Side-chain swaps in a nanobody directed at staphylococcal TRAP

The site on the Staphylococcus signal transduction protein TRAP poses a mixed chemical problem. A strand lies beside a loop and helical segments, and leucines sit among glutamates, basic residues and a histidine. A binder has to cover nonpolar surface while accommodating polar groups that would otherwise face water. All structures and outcomes described here are computed rather than measured, and real binding may differ.

Target sequence: MKFYITYGTYGYLNQIQLNNENHDLLIFSGNDQSVMIEETNGETIFQQPKKFRVLTRLGSISSDDFHTLISIPTTEDHKYQLEKKLENYLPHSEEYDGFNTYRLLKPLQSNIYKVLLGFSSRKAYEDYKKSSAFREHFSKEAVRPLAGSSSAHASYLEQFFYPISKED

Starting nanobody sequence: QVQLVESGGGLVRPGGSLRLSCAASGSGIDIYASGWYRQAPGKQRELVARITKEGKAYYADSVKGRFTISRDNAKNAVYLQMNSLKPEDTAVYYCNAFIKRPVLEEYWGQGTQVTVSS

Predicted complex (target, then binder):
């Protein structure tokens, strides 16, 4: 199972989505650009995607949900420890109101892991972020020992993916 | 294909004890975070207890001090020891586990009935 991410203008990405209706392509509004994702066992149709292997799956990804993509930097010799840490305690939908989606994404050609979290609303994510589970497993502080350096750790990042507004 | 099988449910008097077991079928099974959930008739399913692969346990407030979750990694099994049972513990109890094959995904058992009545 592979996970692909590409960025671009909405018009560009929407045209790709419309021309490939047999692919499960989802578009969101990002901070600076639109984002499109594809989760598949096949080959991607993206030209220059960011590529990941799916390590953990919970729930479905809905274009109507709020998502956060957390970038977690590490080093080659800490990859196993980071994976173990992130797999040790997993969020569960029945524990946190509005939690719908989890993906742990292993990078194919870098040392930056991605965690995708999907929620019914941004407020539901902000409430989850206050939990001991988030603080202990996904926070910047929790992953600091595995970043390798202060400059590498500074690349810990959250990106927010919002539903695209529909005008009918 | 991987299946989770619960056992140990039944009828018990208030104040009694039961031990629930959950085992994963199949070879090469790695059980990660796991737990027990319950659903009474007409109610939403609720968390009872969770345990990490490394053995850290978490409990709902309603069962804390009465129930103990444990795991046996060699047997790929998860257990719930239920003591001082009350009528309000009556429910179908479901095992839940994350299993890596090769993607780490959530699996549910079919449930086992626990009935606490005099």

Numbering is sequential along each chain and follows no antibody scheme. The starting design is the first lead, and each variant is built on the current lead and compared with it.

The first variant is p.Lys53Arg/p.Lys100Tyr. Binder Lys53, in CDR2, grazes target Asn88, while Lys100, in CDR3, forms a salt bridge with target Glu87. Carrying both swaps, the binder is predicted to bind far worse than the current lead. No reliable complex emerges. Tyrosine cannot supply the positive charge that pairs with Glu87, a plausible cause, although the two swaps are not separated.

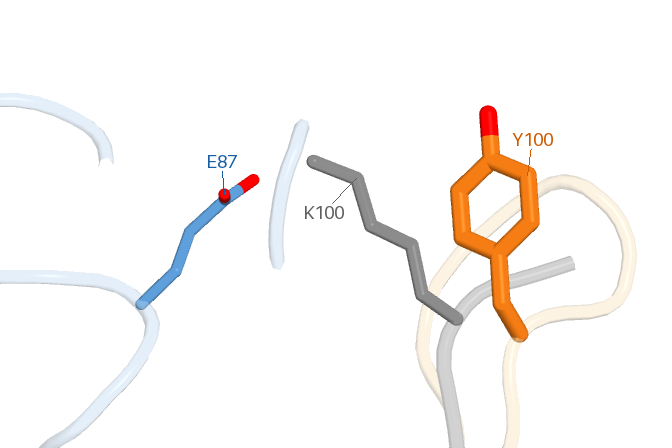
The p.Lys100Tyr swap beside target Glu87, with the old side chain in gray, the new one in orange and target residues in blue. Dashes in these pictures mark polar contacts in a single prediction; only those that persist from model to model count as bonds in the text.

In p.Lys56Arg/p.Val103Ser, the binder's CDR2 lysine has no persistent target contact, and its CDR3 valine rests against target Thr56 and Arg57. When the pair is modeled, the complex is greatly destabilized. The binder's placement becomes uncertain. A small polar serine may cover the target strand poorly, though the arginine could also contribute.

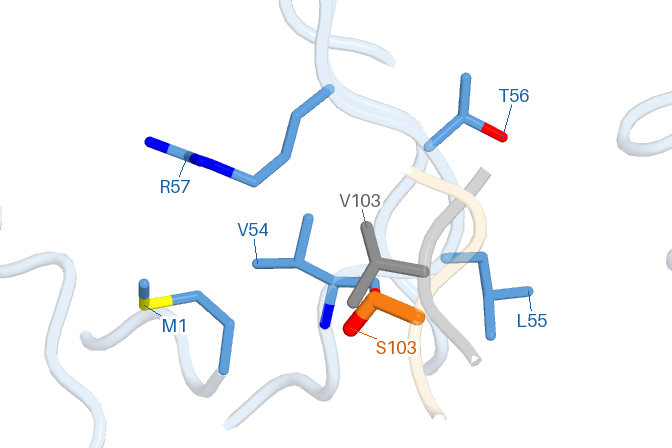
The p.Val103Ser swap with target Met1 and Val54 through Arg57.

Variant p.Ala33Glu/p.Glu106Gln alters a CDR1 alanine that touches target Leu90 and a CDR3 glutamate that lies against target Leu58. The predicted consequence is strengthened binding, and both swaps are carried forward. Binder Glu33 keeps the Leu90 contact and hydrogen bonds to target His92, while Gln106 hydrogen bonds to target Glu94. Framework Tyr37 leaves His92 to bond with target Glu94 and Glu95, binder Phe98 gains contact with His92, and framework Arg45 loses its salt bridge to Glu94. The benefit may come from the histidine's new partner, from removing a negative charge near Glu94, or from both.

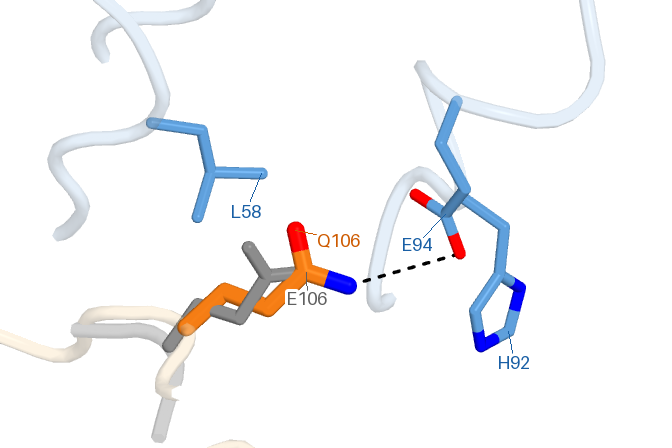
The p.Glu106Gln swap with target Leu58, His92 and Glu94.

Next, p.Tyr32Leu/p.Glu105Tyr replaces a CDR1 tyrosine lying on target Leu90 and a CDR3 glutamate that leans on target Arg57 and forms a salt bridge with it. The model's output is severely impaired binding. There is no dependable arrangement from which to read new contacts. Loss of the charge pair is a reasonable explanation, but the effect of removing the CDR1 ring cannot be separated from it.

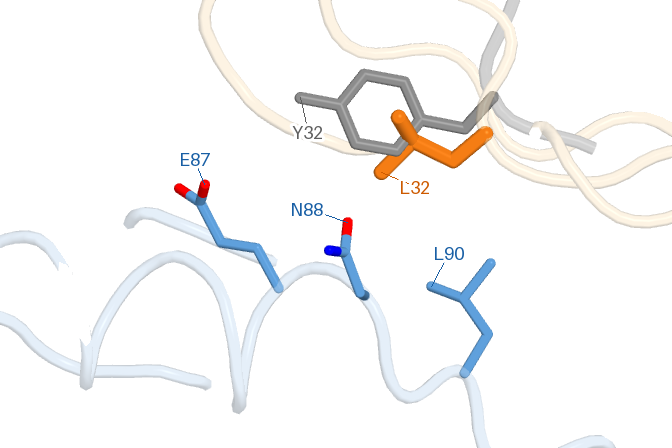
The p.Tyr32Leu swap with target Glu87, Asn88 and Leu90.

The single swap p.Leu104Ile concerns a CDR3 residue whose backbone hydrogen bonds to that of target Leu55 and Arg57, and which also touches target Thr56 and Leu90. The variant is predicted to be affinity-enhancing and becomes the current lead. Ile104 retains those interactions and adds contact with target Glu87, while binder Val103 now reaches target Val54. Isoleucine branches close to the backbone and favors extended conformations, so it probably suits this strand pairing.

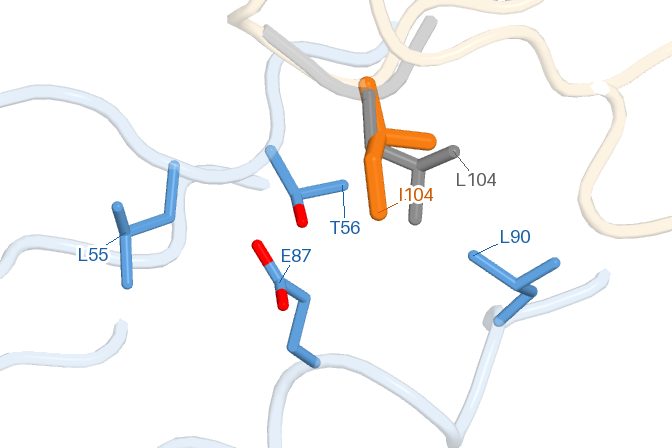
The p.Leu104Ile swap with target Leu55, Thr56, Glu87 and Leu90.

Three CDR3 residues change in p.Phe98Ile/p.Lys100Tyr/p.Gln106Glu. Phe98 covers target Leu58, Leu90 and His92; Lys100 pairs with target Glu87 near the like-charged target Lys84; and Gln106 in this lead only brushes target Arg57, Leu58 and Glu94. The combination seems to hurt predicted binding badly. The model cannot place the binder with confidence. Losing an aromatic ring, losing a salt bridge and returning an acid near Glu94 could each contribute.

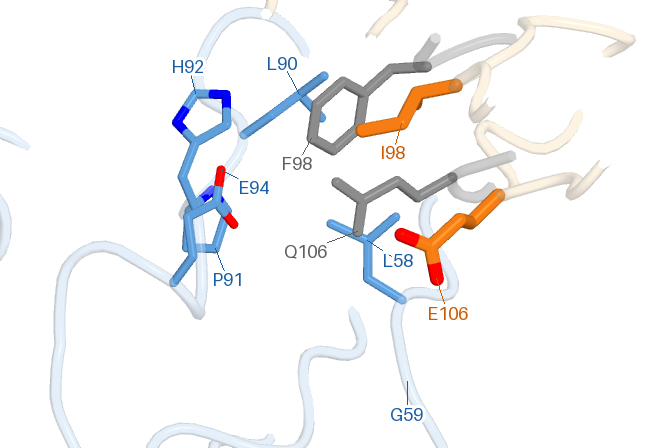
The p.Phe98Ile/p.Gln106Glu swaps with target residues including Leu58, Leu90, His92 and Glu94.

In CDR2, p.Arg50Trp replaces an arginine that lies against target His92, hydrogen bonds to it and forms a salt bridge with target Glu95. Carrying this swap, the binder is expected to bind far worse than the current lead. Trp50 still touches His92 but makes neither polar interaction, and binder Tyr37 loses its hydrogen bond to target Glu94. Bulk apparently cannot substitute for a positive charge beside these glutamates.

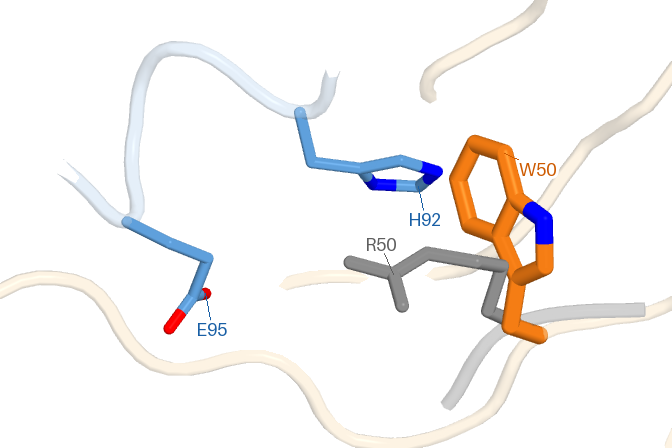
The p.Arg50Trp swap with target His92 and Glu95.

Also in CDR2, p.Ala57Thr changes an alanine with no lasting target contact. When it is modeled, the complex is essentially unaffected, and the swap is not retained. The threonine also makes no stable contact, which probably explains the indifference.

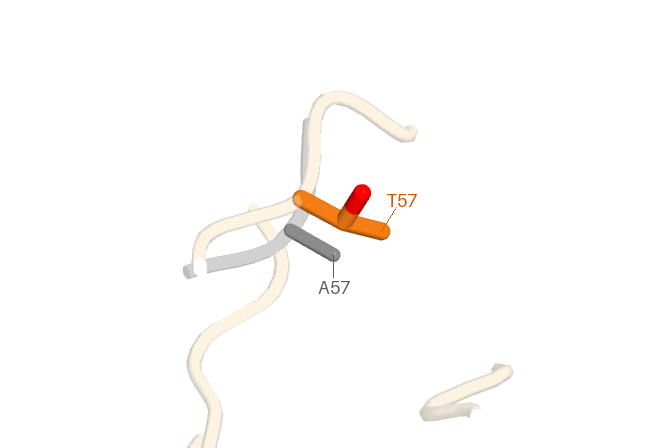
The p.Ala57Thr swap, with no target residue near enough to draw.

Variant p.Lys100Asn/p.Pro102Tyr replaces the lysine paired with target Glu87 and a CDR3 proline that skims target Leu55. The computed consequence is greatly weakened binding. Asn100 has no consistent partner, and Tyr102 only grazes target Val54. New contacts from binder Tyr32 to target Leu90 and from binder Val103 to target Leu55 do not compensate. The missing salt bridge is a likely factor, and removing proline may also loosen the loop.

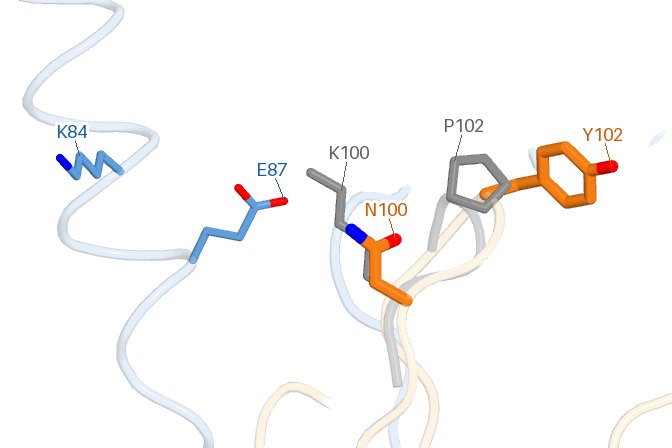
The p.Lys100Asn/p.Pro102Tyr swaps with target Lys84 and Glu87.

With p.Ile104Thr, the change falls on the strand-pairing isoleucine that contacts target Thr56, Glu87 and Leu90. The model returns impaired binding. Thr104 preserves the backbone hydrogen bonds and the Thr56 contact but loses Glu87 and Leu90, although binder Tyr32 now meets Leu90. Because threonine is branched like isoleucine, the result suggests that this position also needs nonpolar bulk.

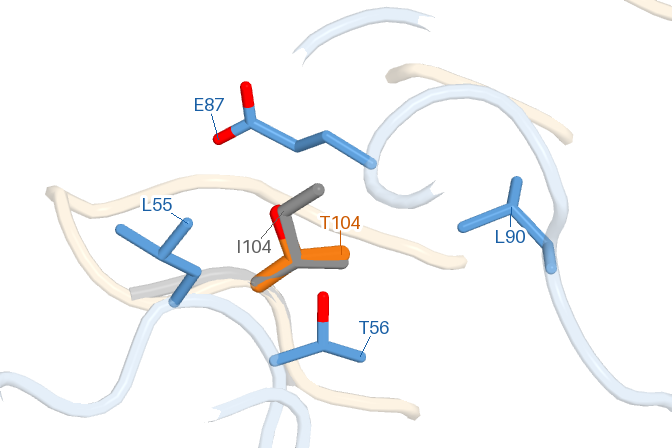
The p.Ile104Thr swap with target Leu55, Thr56, Glu87 and Leu90.

Variant p.Tyr32Trp/p.Ile104Pro/p.Glu105Arg alters the same isoleucine, the glutamate paired with target Arg57, and a tyrosine that lightly touches target Glu87, Asn88 and Leu90. It is predicted to be strongly affinity-lowering. No credible bound arrangement results. Proline lacks the amide hydrogen used in strand pairing, and the new arginine could repel target Arg57; either might disrupt the interface, and the tryptophan's share is unknown.

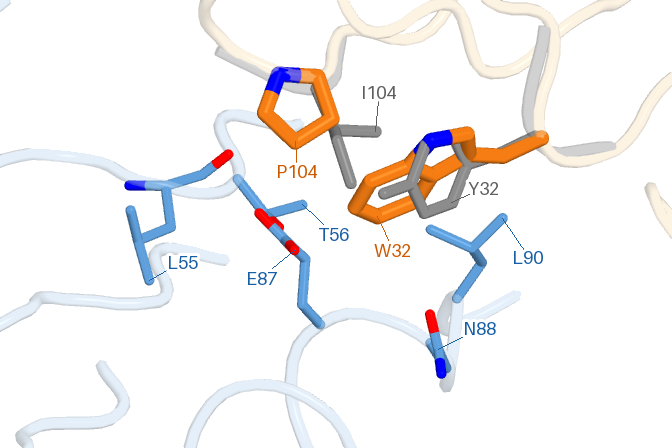
The p.Tyr32Trp/p.Ile104Pro swaps laid onto the earlier design's pose, with target Leu55, Thr56, Glu87, Asn88 and Leu90.

In p.Tyr32Lys/p.Phe98Tyr/p.Val103Met, the lightly engaged CDR1 tyrosine changes along with Phe98, which covers target Leu58, Leu90 and His92, and Val103, which rests on target Val54, Thr56 and Arg57. The change seems to help predicted binding, and all three swaps enter the current lead. Lys32 just brushes Leu90, and Tyr98 keeps the ring's contacts. Met103 gives up Thr56, retains Val54 and Arg57, and reaches target Met1. The longer nonpolar side chain may explain the gain, but no variant isolates it.

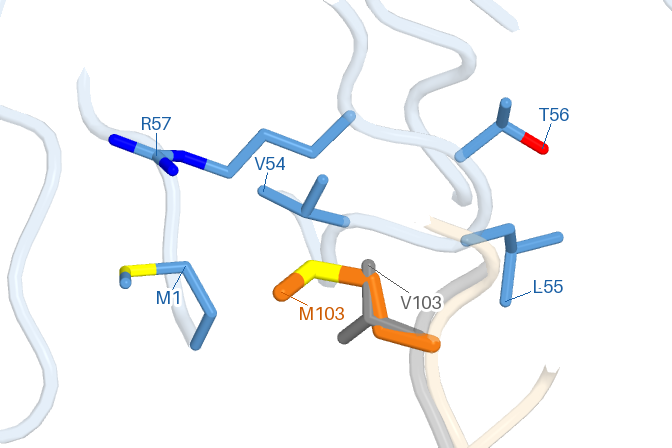
The p.Val103Met swap with target Met1 and Val54 through Arg57.

The swap p.Glu33Arg reverses the charge of a CDR1 residue that touches target Leu90 and His92 and hydrogen bonds to the latter. Carrying it, the binder is predicted to bind worse than the current lead. Arg33 keeps these contacts and adds hydrogen bonds to the backbone of target Leu90 and Pro91. Binder Met103 gains target Leu55, while binder Tyr98 loses His92. The contacts alone do not explain the decline; placing another positive charge near binder Arg50 is one possible cost.

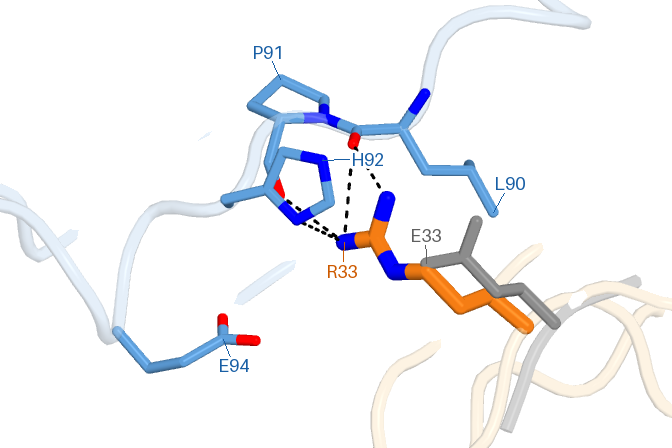
The p.Glu33Arg swap with target Leu90, Pro91, His92 and Glu94.

Variant p.Lys100His/p.Gln106Tyr replaces the salt-bridge partner of target Glu87 and a hydrogen-bond partner of target Glu94. The expected consequence is weakened binding. His100 holds no regular contact, whereas Tyr106 pairs with the backbone of target Arg57, lies against target Leu58 and Glu94, and hydrogen bonds to target His92 and Glu94. Among other shifts, binder Tyr98 trades Leu58 and His92 for target Pro91, and binder Glu33 leaves target Leu90. The lost charge pair and disturbed packing may outweigh the tyrosine's additions.

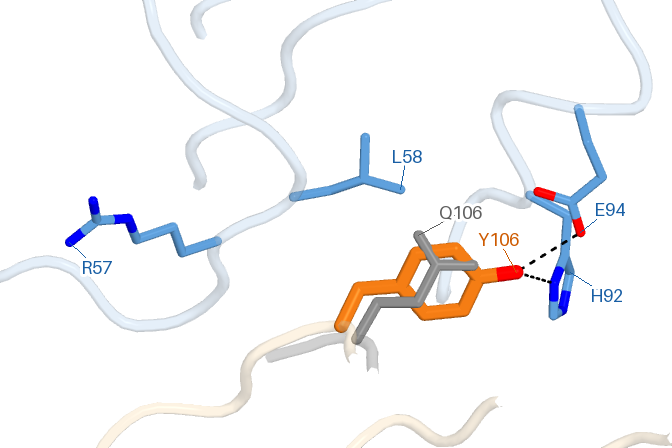
The p.Gln106Tyr swap with target Arg57, Leu58, His92 and Glu94.

In p.Tyr98His/p.Lys100Phe, the old residues are the ring over target Leu58, Leu90 and His92 and the lysine paired with target Glu87. Model output indicates sharply impaired binding. His98 keeps both leucines but loses His92, and Phe100 scarcely reaches Glu87. Binder Glu33 and Ile104 lose contact with Leu90 and Glu87, respectively, although binder Arg50 and Met103 gain contacts. The absent salt bridge again offers a likely reason, perhaps compounded by the smaller ring at position 98.

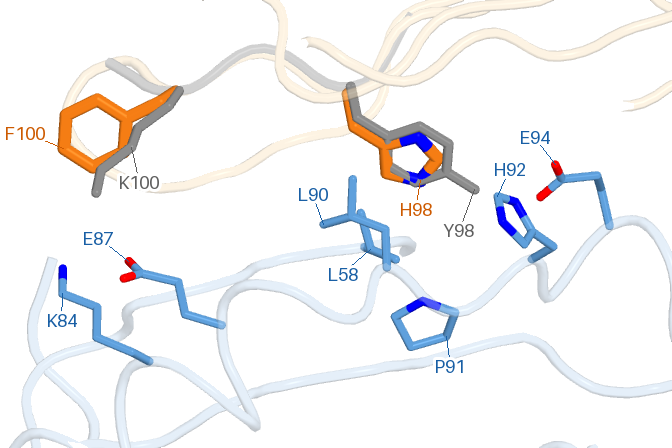
The p.Tyr98His/p.Lys100Phe swaps with target residues including Leu58, Lys84, Glu87, Leu90 and His92.

The best design overall is p.Tyr32Lys/p.Ala33Glu/p.Phe98Tyr/p.Val103Met/p.Leu104Ile/p.Glu106Gln. It is predicted to bind far better than the starting nanobody, with a confidently modeled interface.

Final nanobody sequence: QVQLVESGGGLVRPGGSLRLSCAASGSGIDIKESGWYRQAPGKQRELVARITKEGKAYYADSVKGRFTISRDNAKNAVYLQMNSLKPEDTAVYYCNAYIKRPMIEQYWGQGTQVTVSS

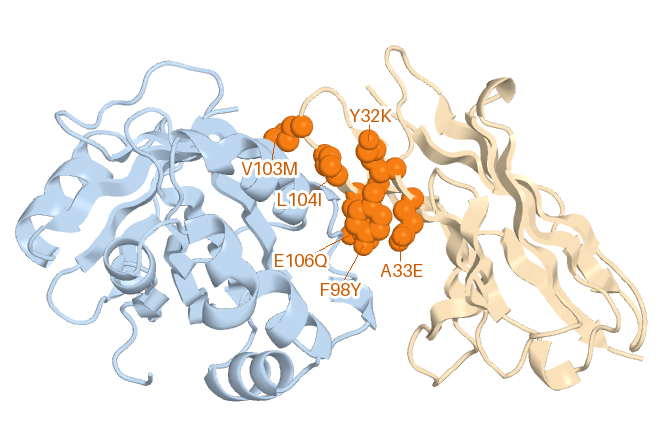
The whole final complex, with the target in pale blue, the binder in pale orange and side chains that differ from the start as orange spheres.

The predictions favor a binder whose CDR3 pairs with the backbone of target Leu55 and Arg57 and covers the neighboring nonpolar surface. Isoleucine serves better than leucine or threonine at binder position 104. A nonpolar residue such as methionine at 103 and a phenylalanine or tyrosine ring at 98 also appear suitable, though that evidence comes from combined swaps.

Around this core, the favored design pairs binder Arg50 with target Glu95, binder Lys100 with target Glu87, and binder Glu105 with target Arg57. Every variant that removes one of these pairs fares worse, although only Arg50 is changed alone. Binder Glu33 hydrogen bonds to target His92, and binder Tyr37 and Gln106 offer neutral partners to target Glu94. The predictions argue against exchanging the paired charges for aromatic bulk, placing arginine at binder position 33, or putting small polar residues or proline into the strand-pairing segment. Additional contacts do not by themselves bring better predicted binding.